Biochemist: The target is acyl-coenzyme A thioesterase THEM4, with this sequence: MDESKLSDDHFCFACGGRNRQGLRIRFEYPEPGRCRAVWTPEKRFQGWKGILHGGIISTLLDEALAHARGAEGRGAGEAAVTAEMTVRFKKPVQIGIPVVLEGRVVSARGRLIECLSTLRDGEGNELASASGKLVKCS

The starting nanobody, numbered sequentially along its chain, is: QVQLVESGGGLVRPGGSLRLSCAASGSSRRFDLMGWYRQAPGKQRELVARIAEGGYTQYADSVKGRFTISRDNAKNAVYLQMNSLKPEDTAVYYCNATLLSPPITQYWGQGTQVTVSS

Co-folded model of the target and the binder:
Amino acid sequence: MDESKLSDDHFCFACGGRNRQGLRIRFEYPEPGRCRAVWTPEKRFQGWKGILHGGIISTLLDEALAHARGAEGRGAGEAAVTAEMTVRFKKPVQIGIPVVLEGRVVSARGRLIECLSTLRDGEGNELASASGKLVKCS
Amino acid sequence: QVQLVESGGGLVRPGGSLRLSCAASGSSRRFDLMGWYRQAPGKQRELVARIAEGGYTQYADSVKGRFTISRDNAKNAVYLQMNSLKPEDTAVYYCNATLLSPPITQYWGQGTQVTVSS
């Protein structure tokens, strides 16, 4: 696939609004270089009983890296793909309890964008985090 | 201004029961999380139980099976039924209500004393 022609048809597993079987994360963009979502883990995404699957946690964190550039970073000609991601799991994420997902840009040099993402509970405690390198497809 | 009003604390013998109530005023929004924390003398405040708007609950291990949290979303109220009370449950109990939308905002009650003593 030619990455310079990537497009969004709203069926992304993570943020696609038309994908009823996906995570359907709804991001907001409080300031440049930051994204944020409140999201509630559903039972169908569990791993061990009552605990959100680590792969789903990784998907949340990856999506926050991708959204950190803002809504404009997902338009035509602005697409980027994750080239590398490191995830740290600190505390279990309980099914049914909403969490706060955040992403932010750390640096951008040419086609390389470095971002961080975090998943926090309602008390602000970090449950998991990721660092990642994204590459623009232009 | 959001205000949380707690009630139901008191003195009971070991094995007894109490029911804590907390109602929020000054907000038309439902809170993402409501719950109860407690603080005994010389200890840090700890989570006792919390309940999400959707009804899922979390409990401290020390109270599982004895305490039951519930909420009434229409009244913006949260309740804690405390059964089989032990002396180690003695603490000031604080109501908490949390909004997770940016910024994360927590509201606290002034606390109600629960004393379990023979």

Structural biologist: All structures and binding outcomes here come from computational prediction, not measurement.

Biochemist: The first trial changes the nanobody's Gln58 to Ile, in CDR2. What does that do?

Structural biologist: Gln58 hydrogen-bonds to target Gln94 and rests against both it and Ile97. The variant ranks far lower, with no reliable placement on the target. Isoleucine cannot form side-chain hydrogen bonds, which may explain the loss.

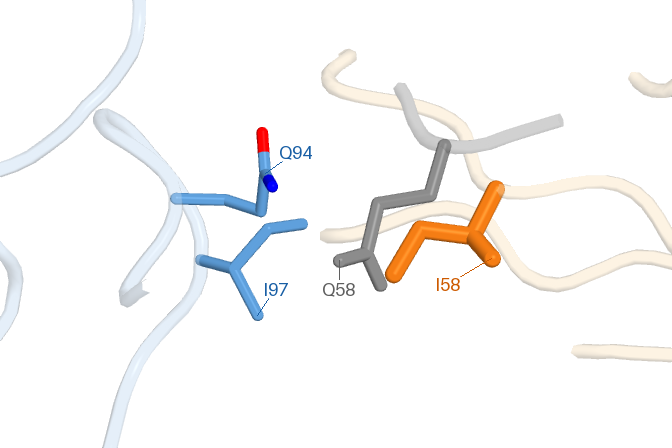
Gln58 to Ile beside target Gln94 and Ile97, with the old side chain gray, the new one orange and target residues blue. Each close-up shows one of several predicted models, with close polar atoms joined by dashes; a bond that most other predictions lack is treated as absent in the text.

Biochemist: What about Tyr56 to Trp in CDR2, with Ser101 to Pro in CDR3?

Structural biologist: Tyr56 lies against target Ile95 and Gly96, while Ser101 grazes Arg36 and Val38. This pair also ranks far lower, and its docking is uncertain. A larger ring could crowd the site, or proline could distort CDR3.

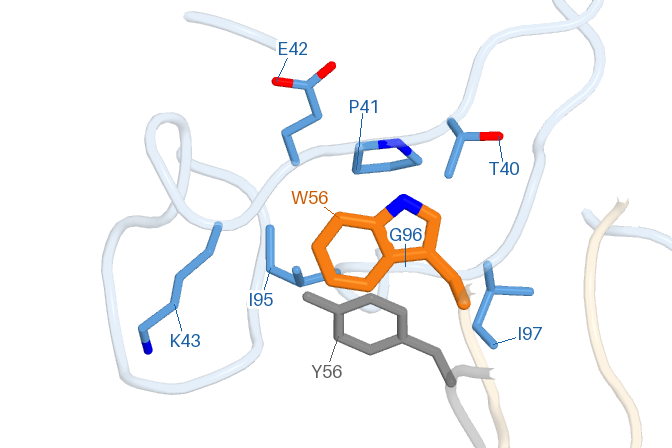
Tyr56 to Trp near target Ile95, Gly96 and Ile97.

Biochemist: And Ser101 to Arg with Ile104 to Glu?

Structural biologist: Ser101 has only those glancing contacts, and Ile104 touches target Val100. The result ranks higher and becomes the working design. Arg101 lies against target Val38, and Glu104 forms a salt bridge with Arg36, though the nanobody's Leu100 leaves Val100. Longer reach and complementary charge could both contribute.

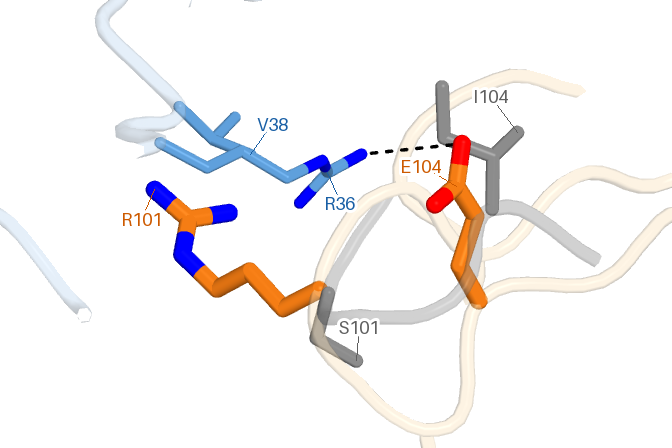
Ser101 to Arg and Ile104 to Glu near target Arg36 and Val38, with the old binder overlaid on the new pose.

Biochemist: Next comes Pro103 to Glu, in the same loop.

Structural biologist: Pro103 has no consistent target contact. Glutamate ranks higher and joins the working design. It bridges to target Arg34 and Arg36, neighbors on one strand, and the nanobody's Pro102 gains a backbone hydrogen bond to Arg36. That apparently outweighs the nearby negative charge of target Glu102 and some lost contacts, including Glu104's salt bridge.

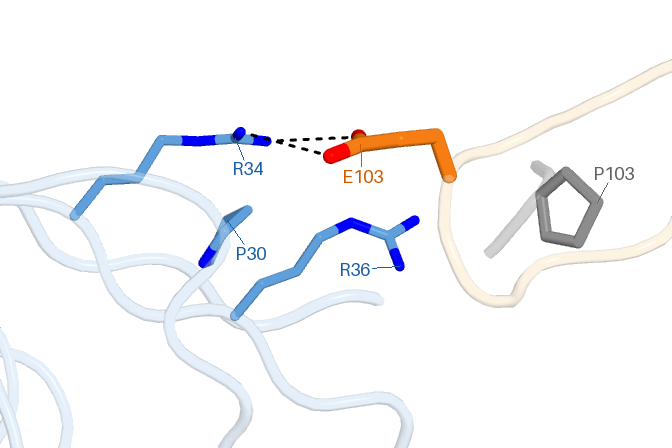
Pro103 to Glu near target Arg34 and Arg36, with the old binder overlaid on the new pose.

Biochemist: What happens on reverting Arg101 to Ser?

Structural biologist: Arg101 now rests on target Val38 and hydrogen-bonds to its backbone. Reverting it ranks lower. Serine only brushes Arg36 and Val38, and Glu103 loses both salt bridges, suggesting that Arg101 helps hold the loop in position.

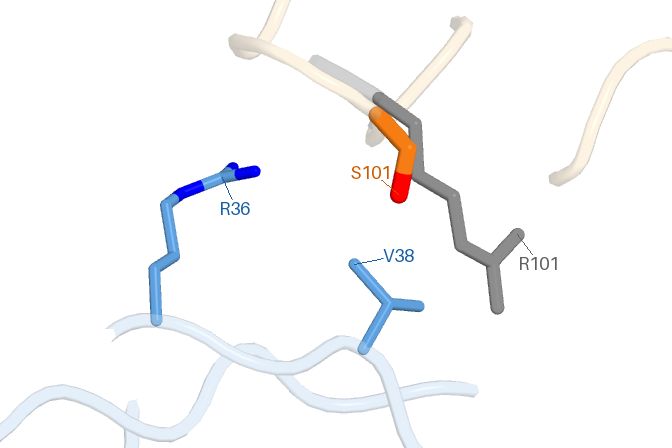
Arg101 to Ser beside target Arg36 and Val38.

Biochemist: How about Arg50 to Ser with Tyr56 to Lys, both in CDR2?

Structural biologist: Arg50 makes a salt bridge with target Glu123, and Tyr56 covers Ile95 and Gly96. The variant falls far lower in the ranking and finds no dependable orientation. Losing either the charge pair or the ring could be responsible.

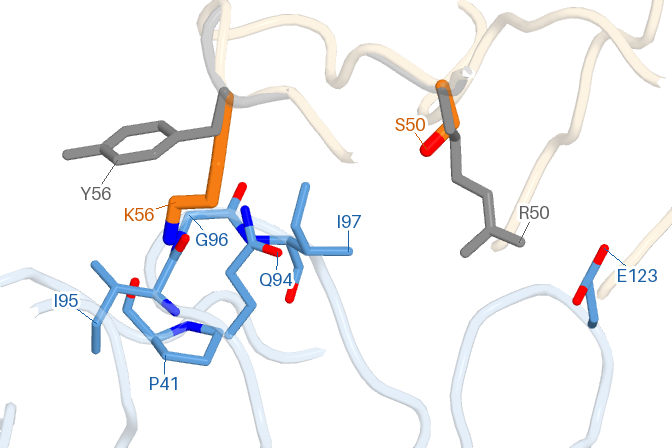
Arg50 to Ser and Tyr56 to Lys near target Glu123, Ile95 and Gly96, with the variant overlaid on the earlier pose.

Biochemist: Over in CDR1, what of Ser28 to Ile with Arg30 to Thr?

Structural biologist: Neither original residue holds a contact with the target. Together the substitutions rank far lower. The new residues make no lasting contact either, so the interface offers no explanation.

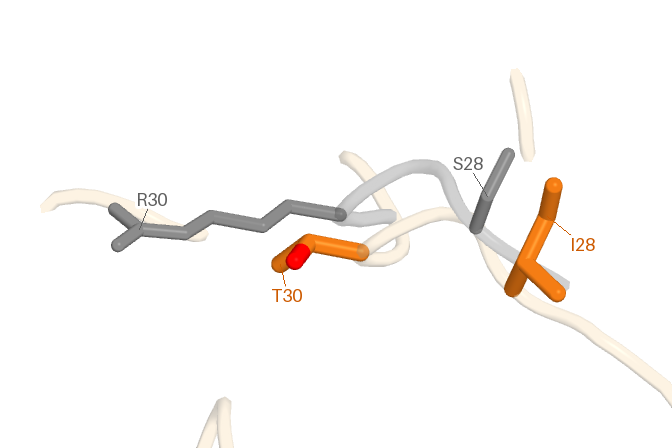
Ser28 to Ile and Arg30 to Thr, with no target residue close enough to draw.

Biochemist: And Ser28 to Ile alone?

Structural biologist: It replaces that same non-contacting serine, and it ranks lower. Isoleucine also stays clear of the target. Perhaps its branched, hydrophobic side chain alters the shape of CDR1.

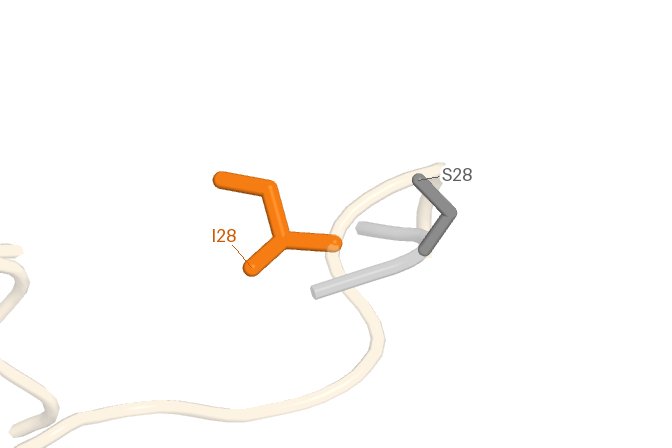
Ser28 to Ile, with no target residue within drawing range.

Biochemist: Suppose Ser28 to Ile is combined with Arg101 to Ser?

Structural biologist: Ser28 is away from the interface, whereas Arg101 holds target Val38. The combination ranks far lower, without a trustworthy binding arrangement. Each substitution is unfavorable alone, and their costs seem to accumulate.

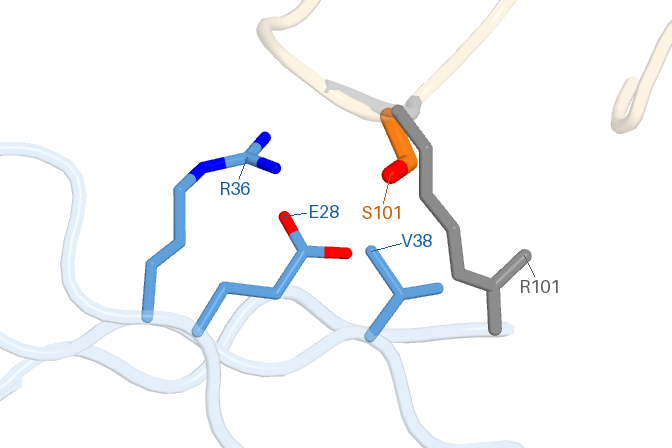
Arg101 to Ser near target Glu28, Arg36 and Val38, with the variant overlaid on the earlier pose.

Biochemist: How does Tyr56 to Asp with Thr57 to Val fare?

Structural biologist: Tyr56 meets target Ile95 and Gly96, and Thr57 makes a backbone hydrogen bond to Gln94. The ranking is lower. Val57 keeps that bond, but Asp56 touches only Gly96. Lost hydrophobic contact with Ile95 is a plausible cause, though valine may contribute.

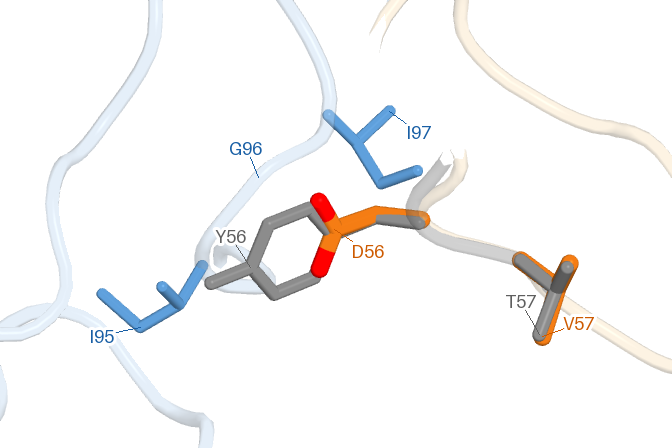
Tyr56 to Asp and Thr57 to Val near target Ile95, Gly96 and Ile97.

Biochemist: What about Arg30 to Thr with Glu104 to Ile?

Structural biologist: Arg30 has no stable contact, and Glu104 now merely skims target Arg36 and the loop from Gly122 to Gly124. This ranks higher, so both enter the working design. Thr30 stays off the target, while Ile104 settles against Val100 and Gly122. The nanobody's Thr57 and Gln106 lose hydrogen bonds to target Gln94 and Gly122, respectively. With Glu103 serving the arginines, a hydrophobic residue probably suits position 104 better, but neither substitution is tested alone.

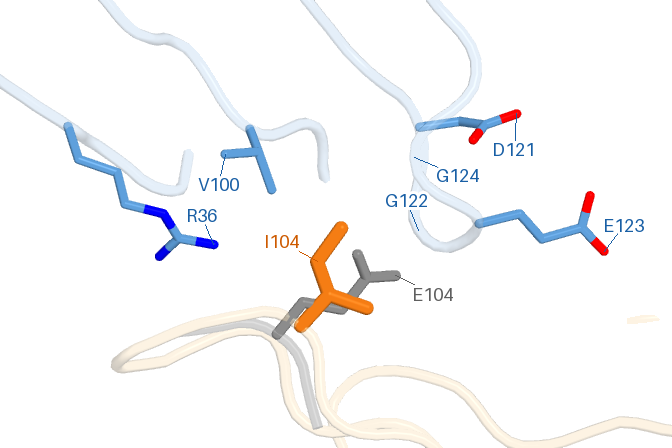
Glu104 to Ile near target Arg36, Val100 and Gly122.

Biochemist: And Thr98 to Asp, in CDR3?

Structural biologist: Thr98 only just reaches target Gly122. Aspartate ranks far lower, leaving the complex ill-defined. Repulsion from the acidic residues flanking Gly122, Asp121 and Glu123, is one possibility.

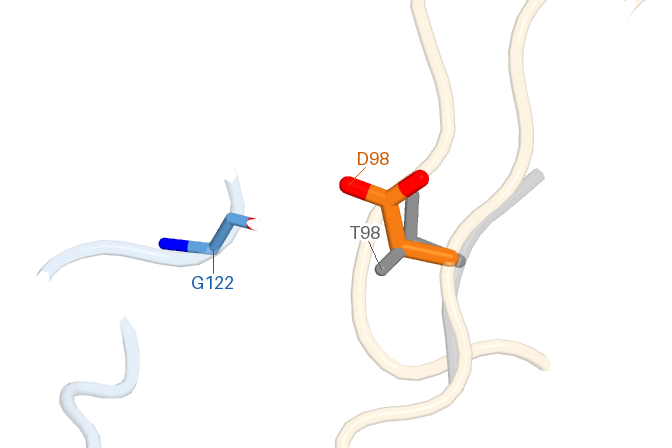
Thr98 to Asp beside target Gly122.

Biochemist: What comes of Arg50 to Tyr with Glu103 to Leu?

Structural biologist: Arg50 pairs with target Glu123, and Glu103 with Arg34 and Arg36. Replacing both ranks far lower, and no convincing docking emerges. Neutral side chains cannot make these salt bridges, a likely reason, although the two effects cannot be separated.

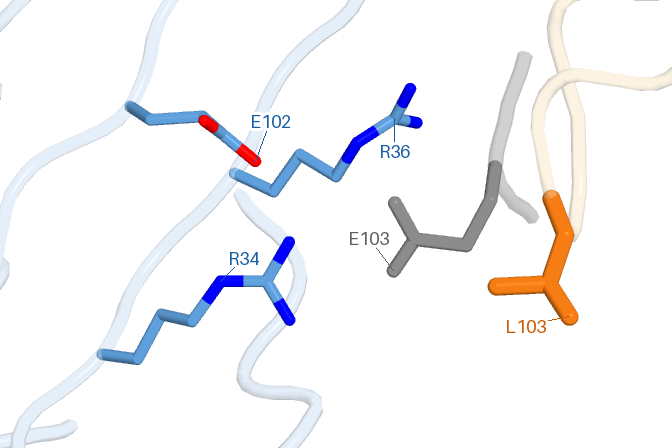
Glu103 to Leu near target Arg34, Arg36 and Glu102, with the variant overlaid on the earlier pose.

Biochemist: How about Tyr56 to His with Pro102 to Glu?

Structural biologist: Tyr56 sits on target Ile95 and Gly96, and Pro102's backbone bonds to Arg36. The pair ranks lower. Both replacements preserve those contacts, yet Arg101 loses target Val38 and Glu103 loses its bridge to Arg34. Proline's rigidity may help organize CDR3, though histidine could share responsibility.

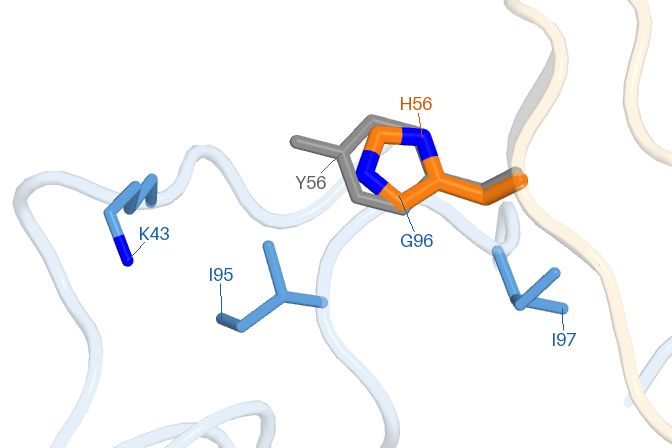
Tyr56 to His near target Ile95, Gly96 and Ile97.

Biochemist: And Leu33 to Gln, in CDR1?

Structural biologist: Leu33 nestles against target Pro98. Glutamine ranks lower. It still touches Pro98, but a polar amide is probably a poorer partner for that nonpolar ring.

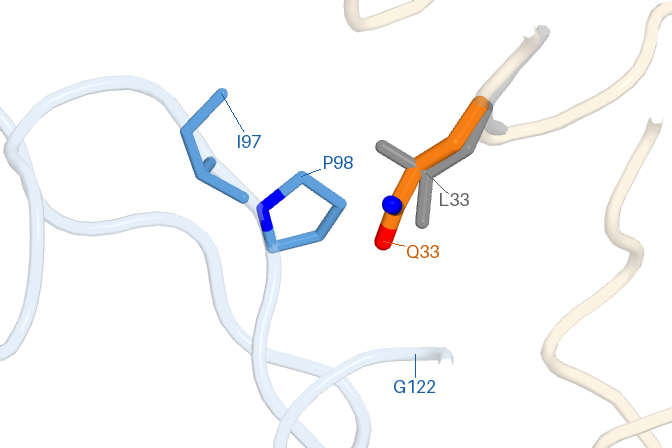
Leu33 to Gln near target Ile97, Pro98 and Gly122.

Biochemist: Which design is best overall?

Structural biologist: The one carrying Arg30 to Thr, Ser101 to Arg and Pro103 to Glu, with Ile104 restored. It ranks far higher than the start and has a confidently predicted interface. Its sequence is: QVQLVESGGGLVRPGGSLRLSCAASGSSRTFDLMGWYRQAPGKQRELVARIAEGGYTQYADSVKGRFTISRDNAKNAVYLQMNSLKPEDTAVYYCNATLLRPEITQYWGQGTQVTVSS

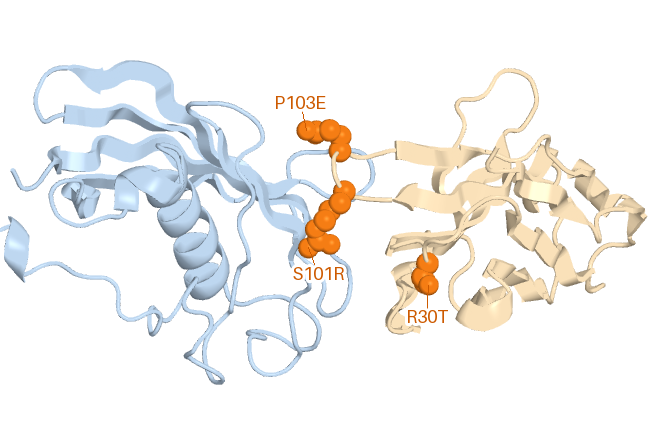
The whole final complex, with the target pale blue, the binder pale orange and side chains that differ from the start as orange spheres.

Biochemist: So what does this target want from a binder?

Structural biologist: The predictions favor complementary charges around a hydrophobic patch. The binder's Glu103 pairs with target Arg34 and Arg36, and Arg101 holds Val38 and, in the best design, bridges to Glu28. Arg50 pairs with target Glu123, which also takes a hydrogen bond from framework Tyr37.

Nonpolar Leu33, Leu100 and Ile104 on the binder cover target Val38, Pro98 and Val100 between them. The target loop from Gln94 to Ile97 appears to suit a hydrogen-bonding side chain at binder position 58 and tyrosine at 56, although 56 only ever changes alongside another position. Proline at binder position 102 may steady CDR3.

The predictions argue against isoleucine at binder positions 28 or 58, glutamine at 33, aspartate at 98, serine at 101, and removing the charges at 50 and 103 together.